The binder, a nanobody, covers a mostly helical surface of large ribosomal subunit protein uL10 from Limosilactobacillus reuteri. A hydrophobic patch rich in leucine and methionine sits beside a more polar rim, formed largely by loops.

Target sequence: MSEAAIAKKAEIVKQTTDMLNAAQSAIVVDYRGLTVAEVTDLRKQLRDAGIQMSVIKNKILDRAVEGTDYEDLRSTFVGPTAVAFSDEDPIAPAKILKKFADDHDALEIKGGFIEKSVKTLDEINEYANMPGREELLSMLASALQDPMRKIARAVKAIADKEDEAA

Starting nanobody: QVQLVETGGGLVQPGGSLRLSCTASGFTDTVPGDNWVRQAPGKGLEWLSRISGDGQWPKYADSVKGRFTISRDNAKNTLYLQMNSLQPDDTAVYFCARASRAPGRRGSVGYSWGQGTQVTVSS

The predicted pose of the binder on its target:
Amino acid sequence: MSEAAIAKKAEIVKQTTDMLNAAQSAIVVDYRGLTVAEVTDLRKQLRDAGIQMSVIKNKILDRAVEGTDYEDLRSTFVGPTAVAFSDEDPIAPAKILKKFADDHDALEIKGGFIEKSVKTLDEINEYANMPGREELLSMLASALQDPMRKIARAVKAIADKEDEAA
Amino acid sequence: QVQLVETGGGLVQPGGSLRLSCTASGFTDTVPGDNWVRQAPGKGLEWLSRISGDGQWPKYADSVKGRFTISRDNAKNTLYLQMNSLQPDDTAVYFCARASRAPGRRGSVGYSWGQGTQVTVSS
């Protein structure tokens, strides 16, 4: 209606597009039916992993994806919509949201992109089962304590030294 | 059976360069997410870099941005880490790690990793 209101909406659209383009992944959810306590808990889990979840109007999302690689997400912008953005760990949003959805029927994953590529719900579930960065480091640290793994590493280090000396 | 083998480590002078390779075999069902991780003497593990399965979306730890470059050659099933401007505190064992679905398990993804390759930066 007013020129100021139009400019403000355009700025929100631009900000949303900038968030989408900066993100390595973004997962679109329907959160209707979650209690305030449950939403607060979910936001805390996401925040602890560096993930921002924002409630964004569907008309804003519709315009924000226009001209991007993410236009196929438009079909998910129906009903109450929140988007969890991650610009570092591309797997954490899918993992956290899937686990939360398994415990809370009201949360529904509708779609998203991972590693800047729109994914099917089956693909999102597959990524959700993937161990994250911290789990990778934990698994590898545990394996390095294994005596048989320590022996194999020592043998390789000797071989590397011999190649280097030659 | 799945296997990852790192090569290319060795002794290099400060300021020098090395290119690490990680050749993968036996993987039949993978999800994107190849990584480089290192362990310096007496320290914990440090995540360095990850690259998408198509090779187009690298990410780096702040400690190595601008000096290290991750890449993939999917035809050779090989992951690379080009390391430039090496300094003594880059001395570590370097590991590659690949995310993949466990054989015979639907929807379960884990990591496989190699034995590591030693990089020593010393004059």

Numbering is sequential along each chain, not an antibody scheme. Each candidate is built on the running best, initially the starting nanobody, and compared with it. All structures and outcomes here are computed predictions, not laboratory measurements.

## Candidate 1: Trp57Tyr and Tyr111Phe

Trp57 in CDR2 rests against the target's Lys116. Tyr111 in CDR3 contacts target Pro131 and Leu136 and hydrogen-bonds to the Pro131 backbone. With Trp57Tyr and Tyr111Phe, the design ranks about the same, so the start is kept.

Tyr57 touches target Gln24 and Lys116, while Phe111 keeps the packing without the hydrogen bond. That bond may be dispensable, although the paired change could mask a cost.

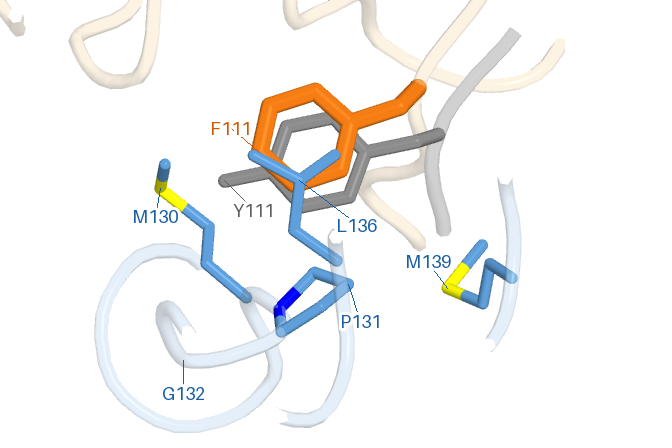
Tyr111Phe near target Pro131 and Leu136, with the old side chain gray, the new one orange and target residues blue. Dashes in these pictures mark polar contacts in a single prediction; the discussion ignores those that don't recur across predictions.

## Candidate 2: Asn35Phe and Trp57Gln

Asn35Phe alters a CDR1 residue touching target Leu136, and Trp57Gln removes the ring lying against target Lys116. The prediction is essentially unchanged, and neither is carried forward.

In a shifted pose, Phe35 meets target Met130 and Leu136, and Gln57 meets Glu115 and Lys116. The binder's Ala97 leaves target Leu136, so gains and losses may cancel.

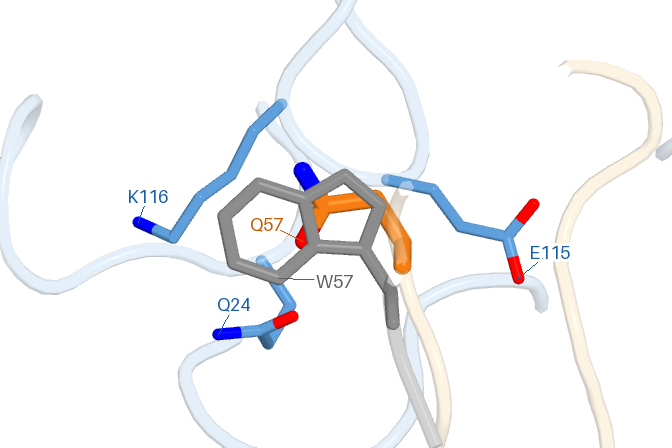
Trp57Gln beside target Gln24, Glu115 and Lys116.

## Candidate 3: Lys59Glu and Tyr111Ile

Lys59Glu reverses the charge of a CDR2 residue hydrogen-bonded to the backbone of target Asp87. Tyr111Ile removes the ring from target Pro131 and Leu136. The candidate ties with the running best, which stays.

The pose moves, with Glu59 forming a salt bridge to target Arg133 and Ile111 contacting Leu136, Met139 and Leu140. This looks like an even exchange of interactions.

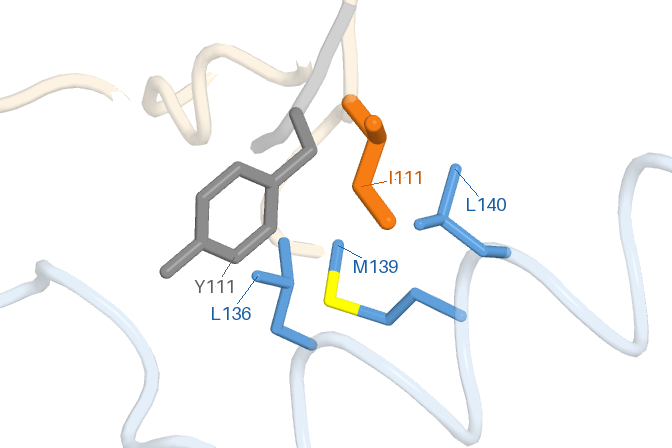
Tyr111Ile with target Leu136, Met139 and Leu140, the old binder laid onto the new pose.

## Candidate 4: Pro32Ile and Tyr111Leu

Pro32Ile replaces a CDR1 contact with target Tyr127, and Tyr111Leu replaces the tyrosine at target Pro131 and Leu136. The pair underperforms in silico and is dropped.

Ile32 adds target Met130, while Leu111 trades Pro131 for Met139, which the binder's Trp113 no longer touches. Losing Pro131 may contribute, but candidate 3 tolerates that loss, so the contacts do not settle the cause.

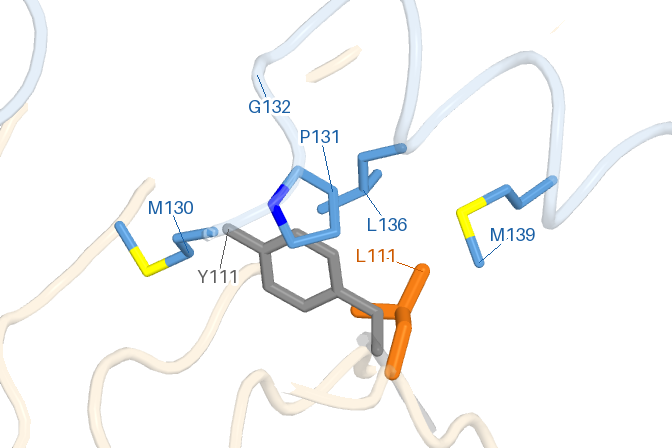
Tyr111Leu among target Pro131, Leu136 and Met139.

## Candidate 5: Trp57Glu and Gly107Leu

Trp57Glu puts an acid where the ring meets target Lys116. Gly107Leu adds a side chain to a CDR3 residue whose backbone hydrogen-bonds to target Asn129. This candidate ranks worse and is set aside.

No reliable pose emerges. Repulsion from the target's nearby Glu115 is plausible, but so is strain in a loop that has lost a flexible glycine.

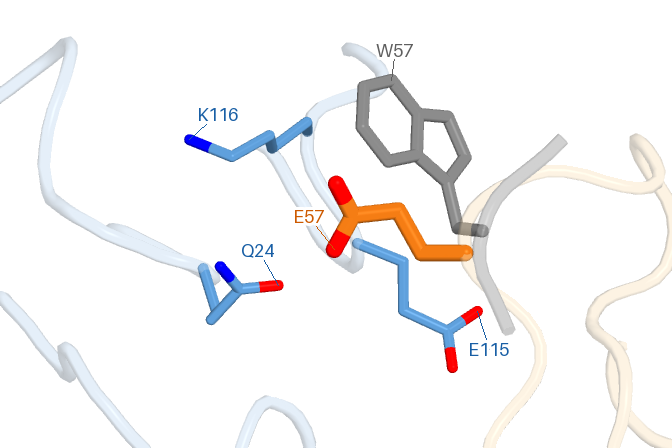
Trp57Glu with target Gln24, Glu115 and Lys116.

## Candidate 6: Ala99Val and Gly110Ile

Ala99Val and Gly110Ile enlarge CDR3 residues that only graze target Met130 and Pro131, respectively. The result is a poorer predicted binder, and the start remains the running best.

Val99 sits against target Met130, but the pose shifts and Ile110 meets target Val155. The binder's Ala97 and Val109 lose their contacts with target Leu136 and Met130, respectively. Perhaps the original arrangement has no room for a branched residue in place of glycine.

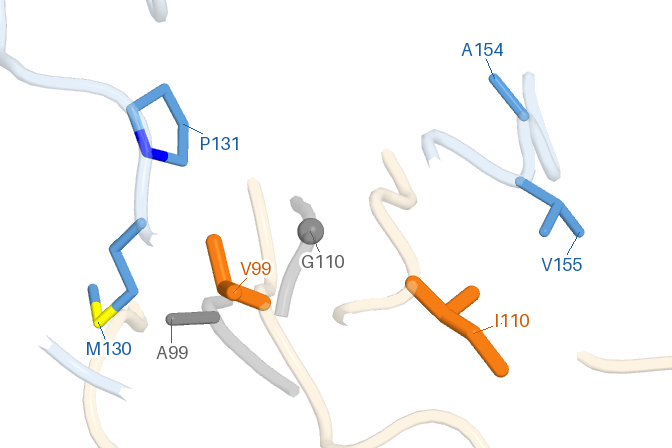
Gly110Ile and Ala99Val with target Met130, Pro131 and Val155.

## Candidate 7: Val109Lys and Tyr111Leu

Val109Lys puts a charge on a CDR3 position touching target Glu126 and Met130, while Tyr111Leu again removes the ring at Pro131 and Leu136. The ranking holds level, and neither change is kept.

Lys109 forms a salt bridge with target Glu135, and Leu111 contacts target Leu136 and Met139. The bridge may offset packing lost by the binder's Phe95, Ala97 and Trp113.

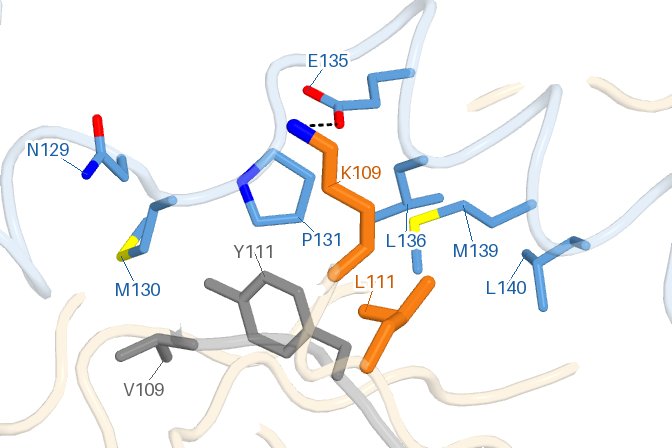
Tyr111Leu and Val109Lys near target Glu135, Leu136 and Met139.

## Candidate 8: Pro32Leu and Val109Tyr

Pro32Leu changes the residue on target Tyr127, and Val109Tyr enlarges the one on Glu126 and Met130. In silico the pair performs much like the start, which stays in place.

Both new side chains touch target Tyr127 and Met130. However, the binder's Arg101 loses its salt bridge to target Glu126, possibly cancelling the benefit of the added packing.

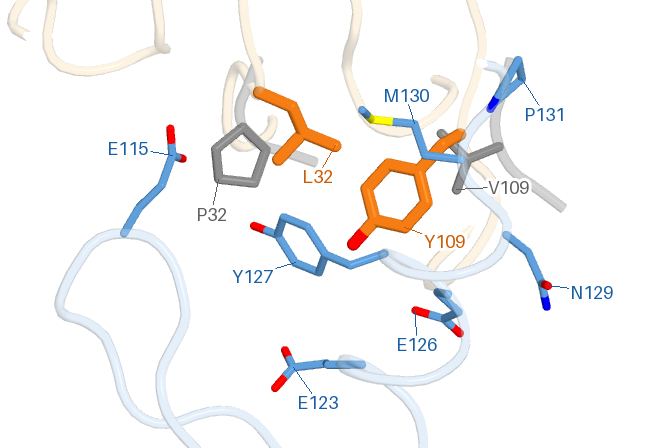
Val109Tyr and Pro32Leu around target Glu126, Tyr127 and Met130.

## Candidate 9: Val31Leu and Trp57Asp

Val31Leu lengthens a CDR1 residue that just brushes target Glu126 and Met130. Trp57Asp swaps the ring on target Lys116 for a short acid. The candidate comes out far behind in the prediction and is discarded.

Its placement is too uncertain to read contacts from. As in candidate 5, an acid near target Glu115 is a reasonable suspect, though neither candidate isolates that change.

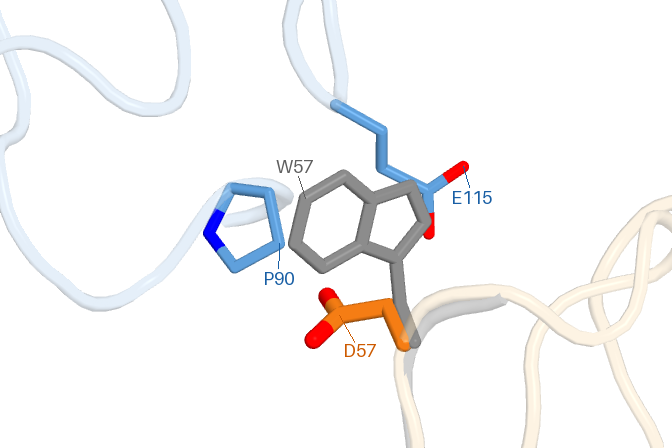
Trp57Asp with target Pro90 and Glu115, the old binder superimposed on the new pose.

## Candidate 10: Lys59Tyr and Arg101Lys

Lys59Tyr replaces the lysine bonded to the target's Asp87 backbone, and Arg101Lys alters the CDR3 residue salt-bridged to target Glu126. This design outperforms the start in silico and becomes the running best.

Tyr59 hydrogen-bonds to target Gln24 and Glu115 and lies against Gln24 and Pro90. The binder's Trp57 also gains Glu115, whereas Lys101 hardly reaches Glu126. Tyrosine, offering both a ring and a hydroxyl to this mixed surface, seems the likelier contributor, but the changes are not tested separately.

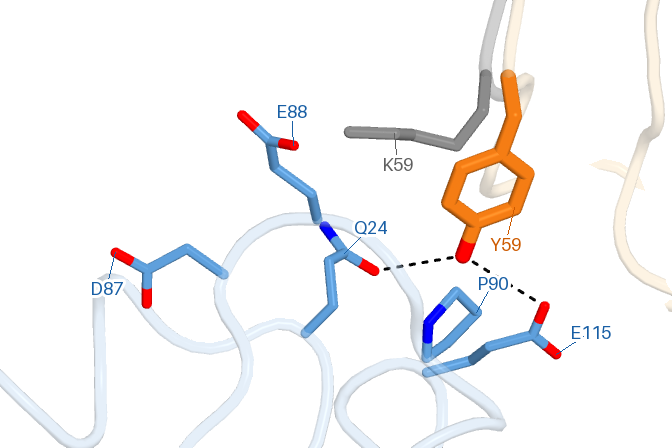
Lys59Tyr among target Gln24, Asp87, Pro90 and Glu115.

## Candidate 11: Pro32Leu and Trp57Tyr

Pro32Leu revisits the contact with target Tyr127. Trp57Tyr shrinks a ring that now touches target Glu115 and Lys116 and bonds to the Glu115 backbone. The combination ranks better, and both changes are carried forward.

Leu32 spans target Glu126, Tyr127 and Met130. Tyr57 keeps the packing without the hydrogen bond, and the binder's Ser52 and Tyr59 settle against target Glu115. Each change appeared earlier in a tie, so their value probably depends on the accompanying residues.

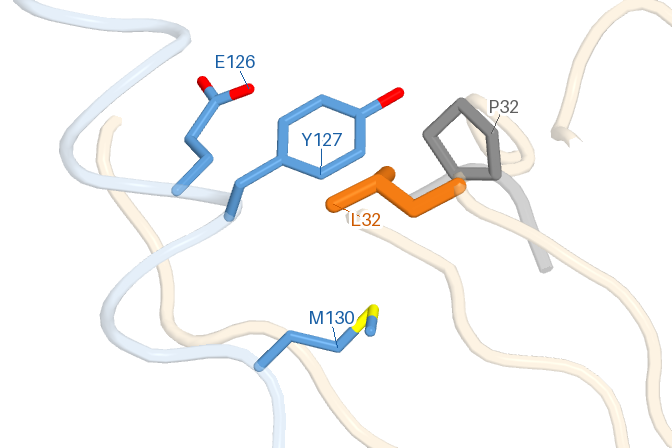
Pro32Leu beside target Glu126, Tyr127 and Met130.

## Candidate 12: Leu32Ile and Ala99Lys

Leu32Ile moves the branch point of the side chain on target Glu126, Tyr127 and Met130, while Ala99Lys replaces a small contact with Met130. The outcome is a far poorer predicted binder, so candidate 11 stands.

The complex cannot be modelled with confidence. Burying a charge against methionine could be costly, and isoleucine, also present in candidate 4, may fit binder position 32 badly.

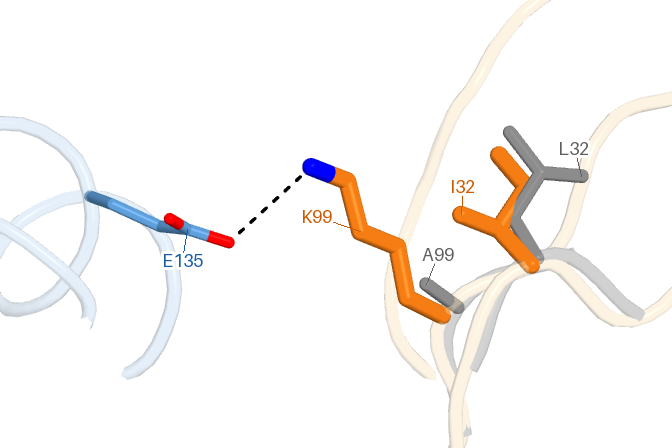
Leu32Ile and Ala99Lys with target Glu135, the old binder overlaid on the new pose.

## Candidate 13: Tyr57Gln and Ala99Tyr

Tyr57Gln removes the ring against target Glu115 and Lys116, and Ala99Tyr adds one where alanine touches Met130. The candidate comes out slightly ahead in the prediction and takes over as the running best.

Gln57 keeps both neighbors, and Tyr99 covers target Met130 and Pro131. Leu32 gains a backbone hydrogen bond to target Tyr127 but leaves Met130, and Tyr59 loses its bond to Glu115. These trades may explain why the margin is small.

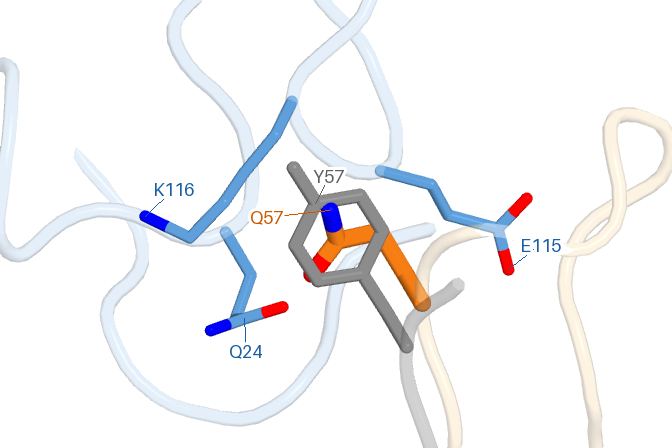
Tyr57Gln next to target Gln24, Glu115 and Lys116.

## Candidate 14: Gln57Tyr and Tyr99Leu

Gln57Tyr restores a ring at the contact with target Glu115 and Lys116, and Tyr99Leu removes the one on Met130 and Pro131. The ranking barely moves, leaving the running best as it is.

Tyr57 bonds to the target's Glu115 backbone, but the binder's Arg50 loses its salt bridge to that residue. Leu99 retains both target contacts, suggesting that this position need not be aromatic.

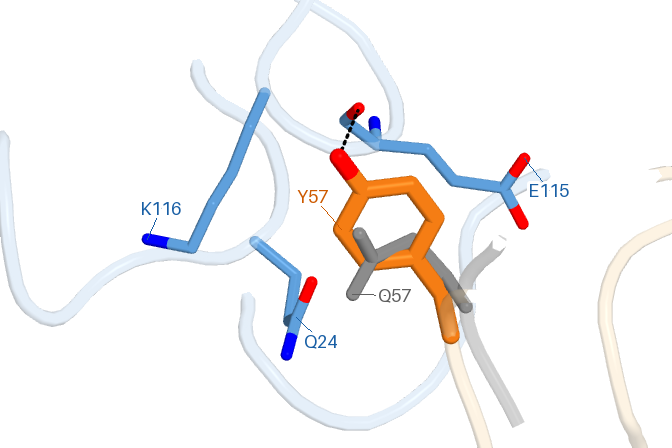
Gln57Tyr alongside target Gln24, Glu115 and Lys116.

## The overall best and what the target favors

Candidate 13 is the best design and ranks far better than the start, with a confidently predicted interface. It carries Pro32Leu, Trp57Gln, Lys59Tyr, Ala99Tyr and Arg101Lys.

Final sequence: QVQLVETGGGLVQPGGSLRLSCTASGFTDTVLGDNWVRQAPGKGLEWLSRISGDGQQPYYADSVKGRFTISRDNAKNTLYLQMNSLQPDDTAVYFCARYSKAPGRRGSVGYSWGQGTQVTVSS

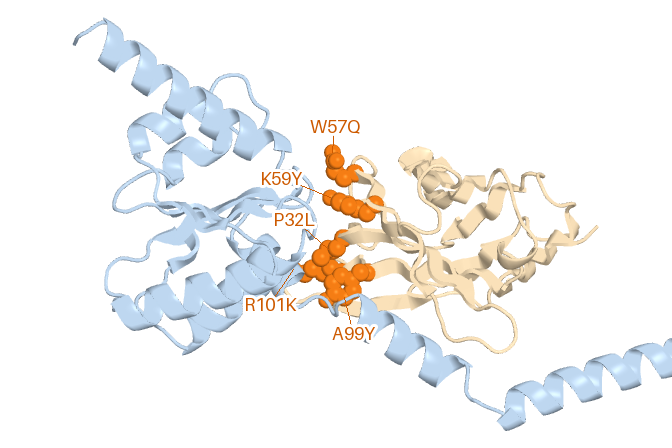
The final complex, with the target pale blue, the binder pale orange and side chains that differ from the start as orange spheres.

The predictions favor a hydrophobic core with polar partners at its rim. The binder's framework residues Val37, Leu45, Trp47, Phe95 and Trp113 cover the target helix around Leu137, Leu140 and Leu144, though no candidate varies them. Over target Tyr127, Met130 and Pro131, the favored binder residues are leucine at 32 and a large uncharged side chain, tyrosine or leucine, at 99. Binder position 111 accepts other hydrophobic residues in some pairings, with no gain over tyrosine.

At the rim, the predictions favor Tyr59 against target Gln24 and Pro90, and neutral glutamine or tyrosine at binder position 57. The binder's Arg50 and Lys101 supply positive partners for target Glu115 and Glu126.

The predictions argue against an acid at binder position 57, isoleucine at 32, lysine at 99, and bulky replacements for Gly107 or Gly110. Because every candidate pairs two changes, each of these single-position preferences remains an inference.